# A minibinder for 2-C-methyl-D-erythritol 2,4-cyclodiphosphate synthase

Our target is bacterial 2-C-methyl-D-erythritol 2,4-cyclodiphosphate synthase.

Target sequence: MRVGIGYDVHRFHGKGPLRLGGIIVPSARGLLGHSDADVLLHAVADALFGAIGAADIGEQFPSSDSKWRKVNSRRFIDAAIRQVRRKGFAVANIDATVVADTPKLIGYKTKMAKAISAMLKIAPSQVSVKAKTTETFCPGKEGIAAQAVVLLDKAKGKRQKAKGKRRGGTSFLLSFYFLLLPCLWARSGATP

Starting binder: MDKREIVRILMKEHTRLFSELFKEYARKNGIKSSDSIESARFVFNKAHREAQEKMQEFLDELEQ

In silico complex, binder last:
Amino acid sequence: MRVGIGYDVHRFHGKGPLRLGGIIVPSARGLLGHSDADVLLHAVADALFGAIGAADIGEQFPSSDSKWRKVNSRRFIDAAIRQVRRKGFAVANIDATVVADTPKLIGYKTKMAKAISAMLKIAPSQVSVKAKTTETFCPGKEGIAAQAVVLLDKAKGKRQKAKGKRRGGTSFLLSFYFLLLPCLWARSGATP
Amino acid sequence: MDKREIVRILMKEHTRLFSELFKEYARKNGIKSSDSIESARFVFNKAHREAQEKMQEFLDELEQ
Repeated sequence: MRVGIGYDVHRFHGKGPLRLGGIIVPSARGLLGHSDADVLLHAVADALFGAIGAADIGEQFPSSDSKWRKVNSRRFIDAAIRQVRRKGFAVANIDATVVADTPKLIGYKTKMAKAISAMLKIAPSQVSVKAKTTETFCPGKEGIAAQAVVLLDKAKGKRQKAKGKRRGGTSFLLSFYFLLLPCLWARSGATP
Repeated sequence: MDKREIVRILMKEHTRLFSELFKEYARKNGIKSSDSIESARFVFNKAHREAQEKMQEFLDELEQ
């Protein structure tokens, strides 16, 4: 089996729409980003890429290239799952967490999980979406973060080892750095 | 252990390990919260890569 882990974070900016996990969530504010800023889809896509040792979103889809501006984050998911399957893997399970104080995400978690599973063409039972408050964030500035863990298994009837060189994407990680680093630096321990 | 529980454990352990590695490498390299993005980026990428490698090693051992 292979494991991949993805992180993404975006600051609040403007009046929306707010896209999370491939759905529109009612919100007074949207997120800042060069794409549709779907932080949950970005985390899932980077987890998929990480599991196969591929380059991250920032390297594969640089924001400096105008063809990727304002793109629907579904495109990153489609690219990620295509590469996973080409390497002879299938998604076994996804566990994702959205960290937000606003908006309230109760009632949307199942919809996000269904949308993600539909995009990946896997069963809804293979995707879990949780929501938590920002008690893990130190900055007084608000945004939305996501973490995803992906477990891959070998595709039926194939024996392959994923081979690839993982490369860090600088632009994507910079967004994550701005919100998370002061918190990680200031805290003596992780939240439970 | 089922695959859903494995994924939960891996998520918790990666978060914990990354936090510890980042703090350690930032301290060793004299990185402060006020420092430039580029100064901290190297530390961030190193801590993330190492944490992910350790989680893959743990998963490989569980498969044995």

Every structure and binding effect here is a computer model's presumably reasonable guess, and none is measured.

## Around the target's N-terminus

We begin with L59D. Binder L59, on the second helix, rests against target M1, R2, V3 and L151. If we introduce this swap, we see looser predicted binding. The model cannot place the mutant reliably, probably because aspartate puts a charge into a largely oily patch. We keep the starting binder as our working design.

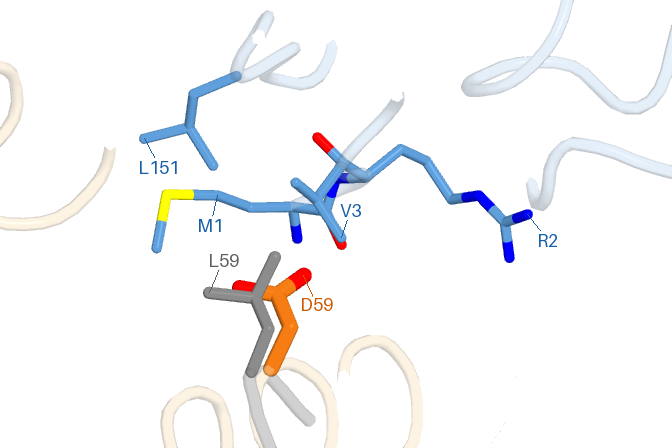
L59D overlaid on the earlier pose near target M1, R2, V3 and L151, with the old side chain gray, the new one orange and target residues blue. Each close-up shows one of several predicted models, with close polar atoms joined by dashes; the text goes by what most predictions agree on, which may be fewer bonds.

Next is K28Q, at a first-helix lysine with no lasting hold on the target. Predicted binding after this swap remains comparable. Glutamine finds no partner either, which likely explains the indifference, and we keep lysine.

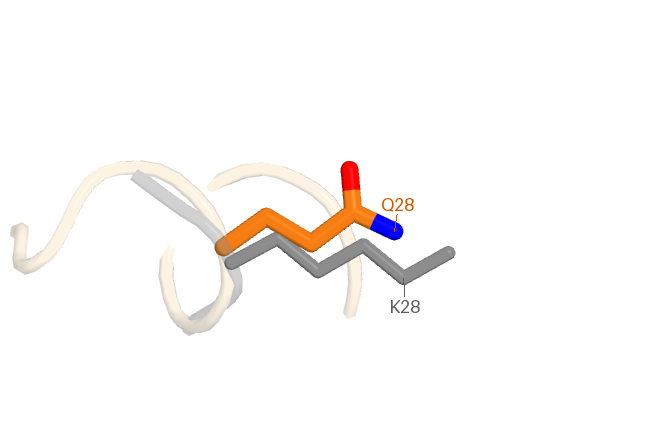
K28Q, with no target residue near enough to draw.

Now take E63A. Near the binder's end, E63 lies against target M1 and hydrogen-bonds to its backbone. Upon this swap, the complex is predicted to form more readily. Alanine only grazes M1, while binder L10 gains target V149, binder M55 gains target I5, and binder H48 loses target Y7. Perhaps releasing the end lets the helices settle better. E63A enters the working design.

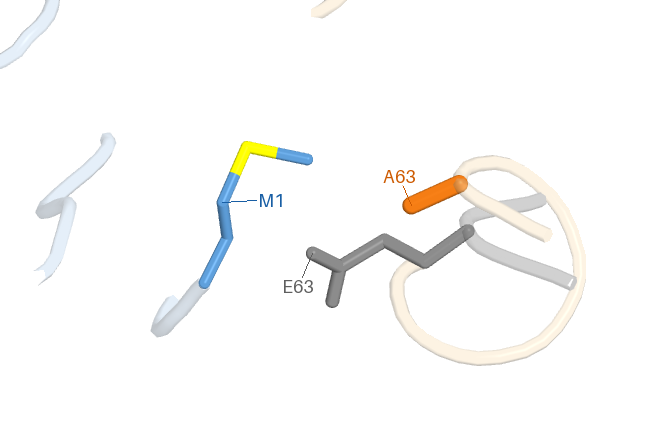
E63A beside target M1.

Consider V7A+A26K+L59V. Binder V7 touches target N93, D95, V149 and L151, A26 touches target W185, and L59 fills its oily patch. With these swaps, we expect looser binding. The binder moves: A7 retains only L151, V59 only M1 and V3, and K26 holds nothing. Shrinking two nonpolar side chains plausibly costs packing, though we cannot apportion blame. We keep none.

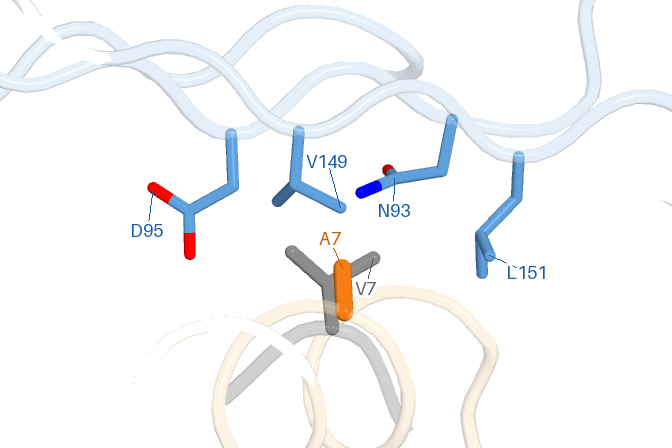
V7A with target N93, D95, V149 and L151.

## Beside target I5 and Y7

In H48L, we replace a second-helix histidine that merely brushes target I5, Y7, R166 and L173. Modelled binding remains comparable. Leucine leans on Y7, and binder R41 reaches target L174, but these contacts apparently add little. Histidine stays.

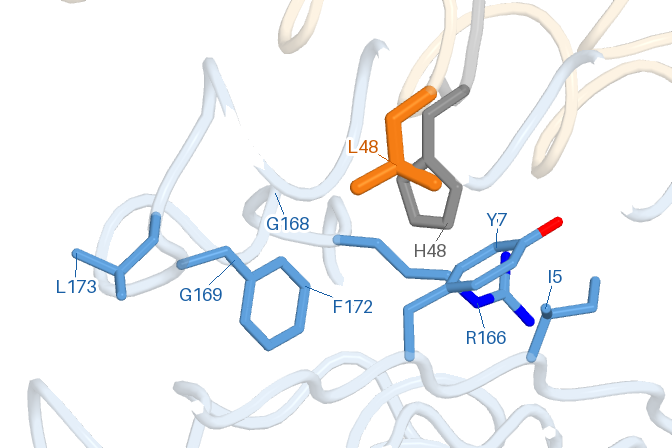
H48L near target I5, Y7, R166 and L173.

One turn along comes A51L, where the binder's alanine makes no consistent contact. Upon this swap, the complex is predicted to form far more readily. Leucine reaches target I5, and binder H14 gains target V149. The longer nonpolar side chain probably fills space that alanine leaves empty. We carry A51L forward.

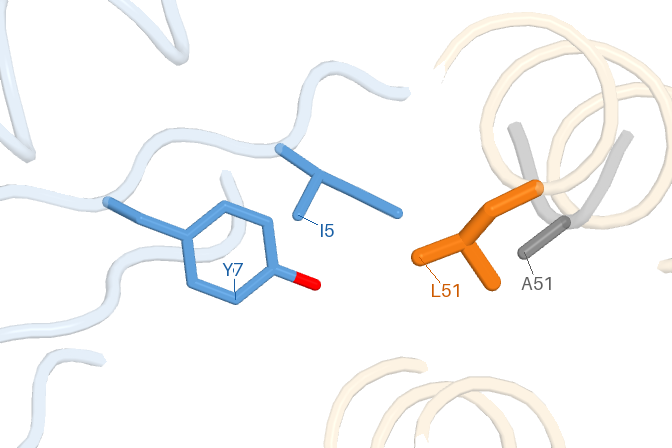
A51L with target I5 and Y7.

Back on the first helix, we try F18K. Binder F18 sits among target Y7, F176 and Y177. With this swap, we see tighter predicted binding. The binder repositions, its lysine lying along Y7 and hydrogen-bonding to target Q147, while its H48 meets target I5. Lysine may suit this spot because it combines a greasy stem with a polar tip. F18K joins the working design.

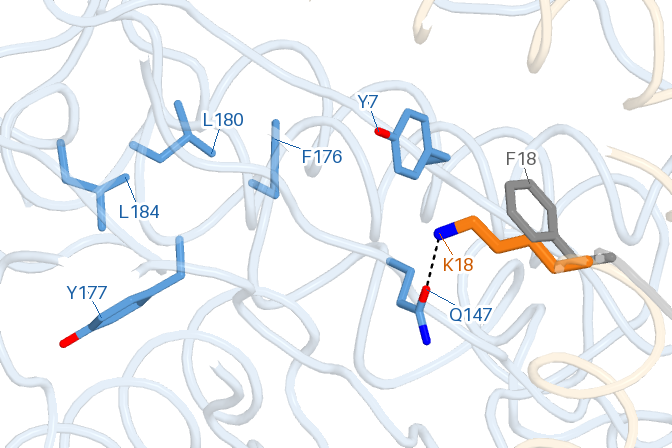
F18K with target Y7, Q147, F176 and Y177.

We return to binder H48, now against target I5, with H48M. Predicted binding deteriorates sharply, and no dependable arrangement emerges. Since leucine was tolerated earlier, this position may have grown more demanding as its surroundings changed, but the contacts do not settle why. We retain histidine.

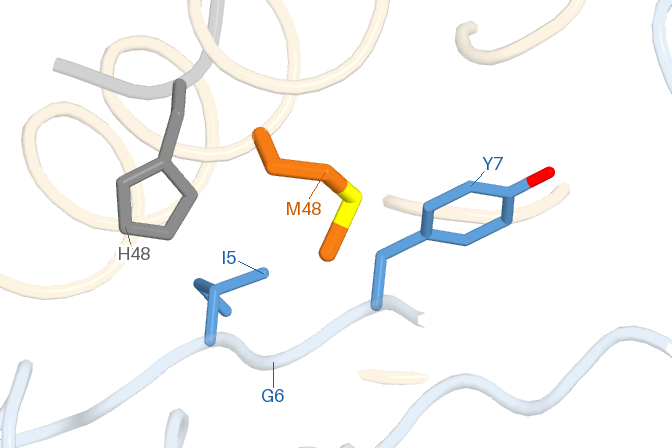
H48M overlaid on the earlier pose near target I5, G6 and Y7.

Our next mutant is E53P, at a second-helix glutamate that does not engage the target. The complex is predicted to form less readily. Proline makes no contact either, yet the binder shifts, and its M11 gains target A148. Proline lacks the backbone hydrogen that a helix needs, so it likely distorts this one. We leave it out.

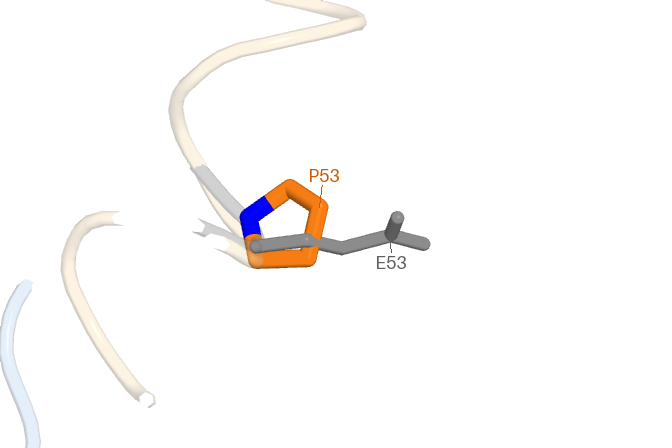
E53P, with no target residue within drawing range.

## Across the target's strands

Now consider M11W+K18V+Q52Y. Binder M11 touches target D95 and V149, K18 engages target Y7 and Q147, and Q52 hydrogen-bonds to the backbone of target V3 and I5. If we introduce all three, we expect much looser binding. The model finds no convincing complex. Two bulky rings and forfeited hydrogen bonds are plausible causes, though we cannot separate them. The working design stands.

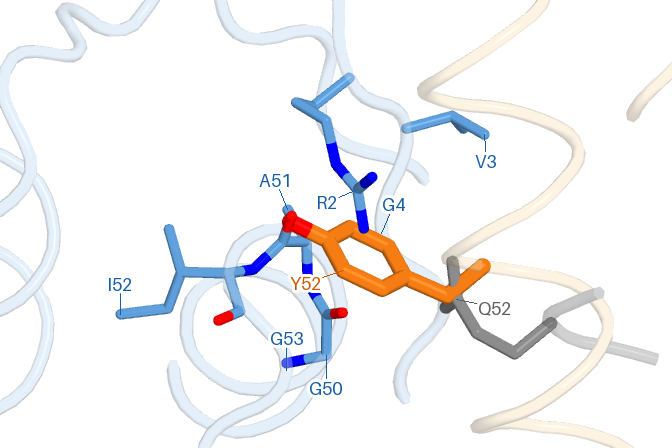
Q52Y overlaid on the earlier pose near target R2, V3, G4 and G50.

With H14F, we change a binder histidine nestled against target I5, Q147 and V149. Modelled binding deteriorates. The binder slides, phenylalanine meets target V3 and L180 instead, and binder K3 loses target A92. With these neighbours, the ring apparently fails to settle into histidine's place. We set this mutant aside.

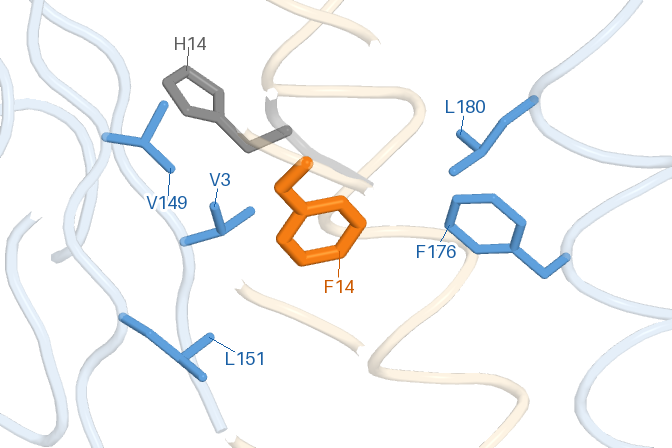
H14F with target V3, V149, L151, F176 and L180.

A turn earlier we try L10F, where the binder's leucine spans target V3 and V149. The complex is predicted to form far less readily. Phenylalanine keeps only V3, and although the displaced binder's F22 gains target W185, its K3 and I6 both lose target L151. The ring is probably too bulky here, and leucine stays.

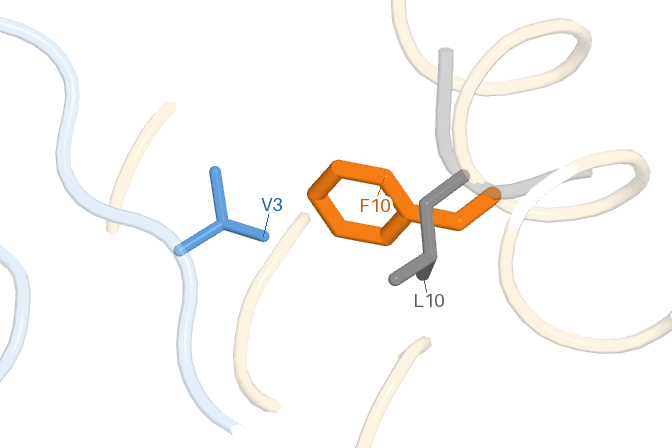
L10F beside target V3.

Next comes H14F+T15N+F44R. Binder H14 touches target I5, Q147 and V149, T15 skims Q147, and F44 rests on target Y7. With these swaps, we see tighter predicted binding. This time F14 keeps all of histidine's partners, N15 hydrogen-bonds to Q147, and R44 stays against Y7. Binder M11 adds target Q147 and A148, and binder M55 adds target V3. Since H14F alone does worse, its companions presumably help, though we cannot say which matters. We adopt all three.

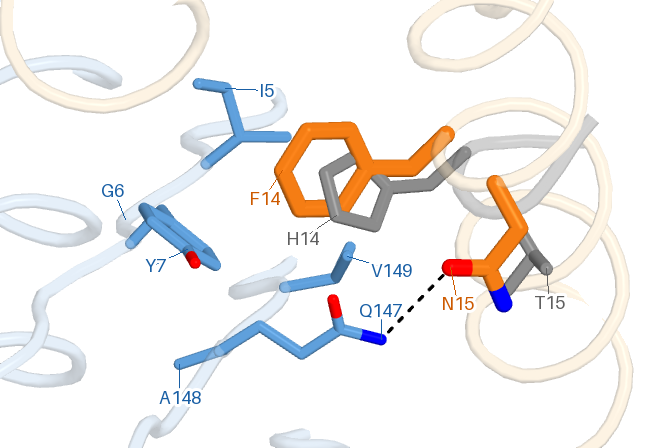
H14F and T15N with target I5, Y7, Q147 and V149.

## From target L151 toward the loops

Take I6V+L10Y+L59E. Binder I6 touches target M1 and L151, L10 touches target V3 and V149, and L59 covers target M1, R2, V3 and L151. Predicted binding deteriorates. As the binder shifts, V6 loses M1, Y10 trades V149 for L151, and E59 retains only R2 and V3. Binder Q56 also loses its hydrogen bond to M1. A ring at 10 and an acid at 59 echo earlier setbacks, so either may contribute. We keep none.

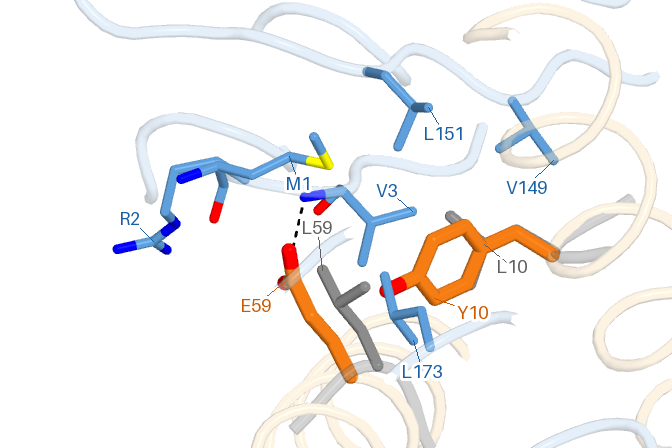
L59E and L10Y with target M1, R2, V3, V149 and L151.

In F14I+R44L+L59K, we change the binder's ring against target I5, Q147 and V149, its arginine on target Y7, and that same leucine beside target V3. The complex is predicted to form far less readily, and its geometry becomes uncertain. Charge at 59 is again a suspect, although the other swaps could matter too. The working design is unchanged.

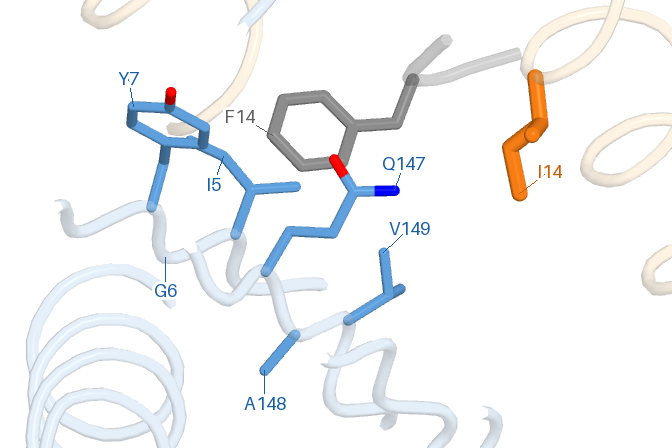
F14I overlaid on the earlier pose near target I5, Y7, Q147 and V149.

Now we try V7I+I37L+R41E. Binder V7 touches target N93, D95 and L151, I37 grazes target E142, and R41 has no regular partner. We expect steady binding from this mutant. In a shifted arrangement, I7 adds target I94 and V149 but loses L151, L37 meets target R11, P139 and E142, and E41 forms a salt bridge with R11. Binder M11 loses target A148, and binder R44 trades target Y7 for D8. Gains and losses seem to cancel, so we pass on these swaps.

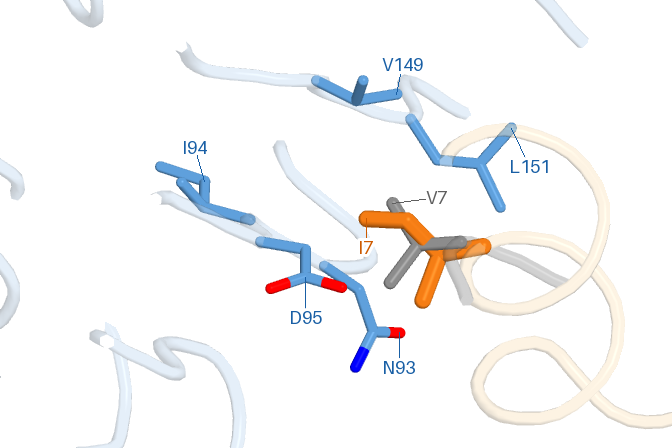
V7I with target N93, I94, D95, V149 and L151.

## What this target wants

Our best design carries H14F+T15N+F18K+F44R+A51L+E63A. Its modelled interface is confident, and its predicted binding is far better than at the start.

Final binder: MDKREIVRILMKEFNRLKSELFKEYARKNGIKSSDSIESARFVRNKAHRELQEKMQEFLDELAQ

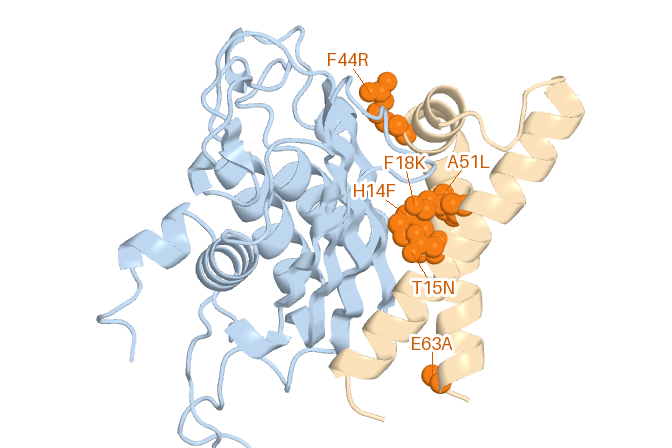
The final complex, with the target pale blue, the binder pale orange and changed side chains as orange spheres.

The predictions favor nonpolar cover over target V3, I5, V149 and L151. Binder I6, V7, L10, M11, M55 and L59 supply much of it, and leucine at 51 gives the clearest single gain. F14 fits too, but only in the company of N15 and R44.

Around that core, they favor polar partners. Binder N15 and K18 hydrogen-bond to target Q147, Q52 and Q56 hydrogen-bond to the target's N-terminal backbone, and K3 pairs with target D153. Binder R44 lies against target Y7 and H48 against target I5, while alanine suffices at 63.

They argue against charge at binder position 59, rings at 10, proline within the second helix, methionine at 48 in this setting, and probably shrinking 7 and 59 together.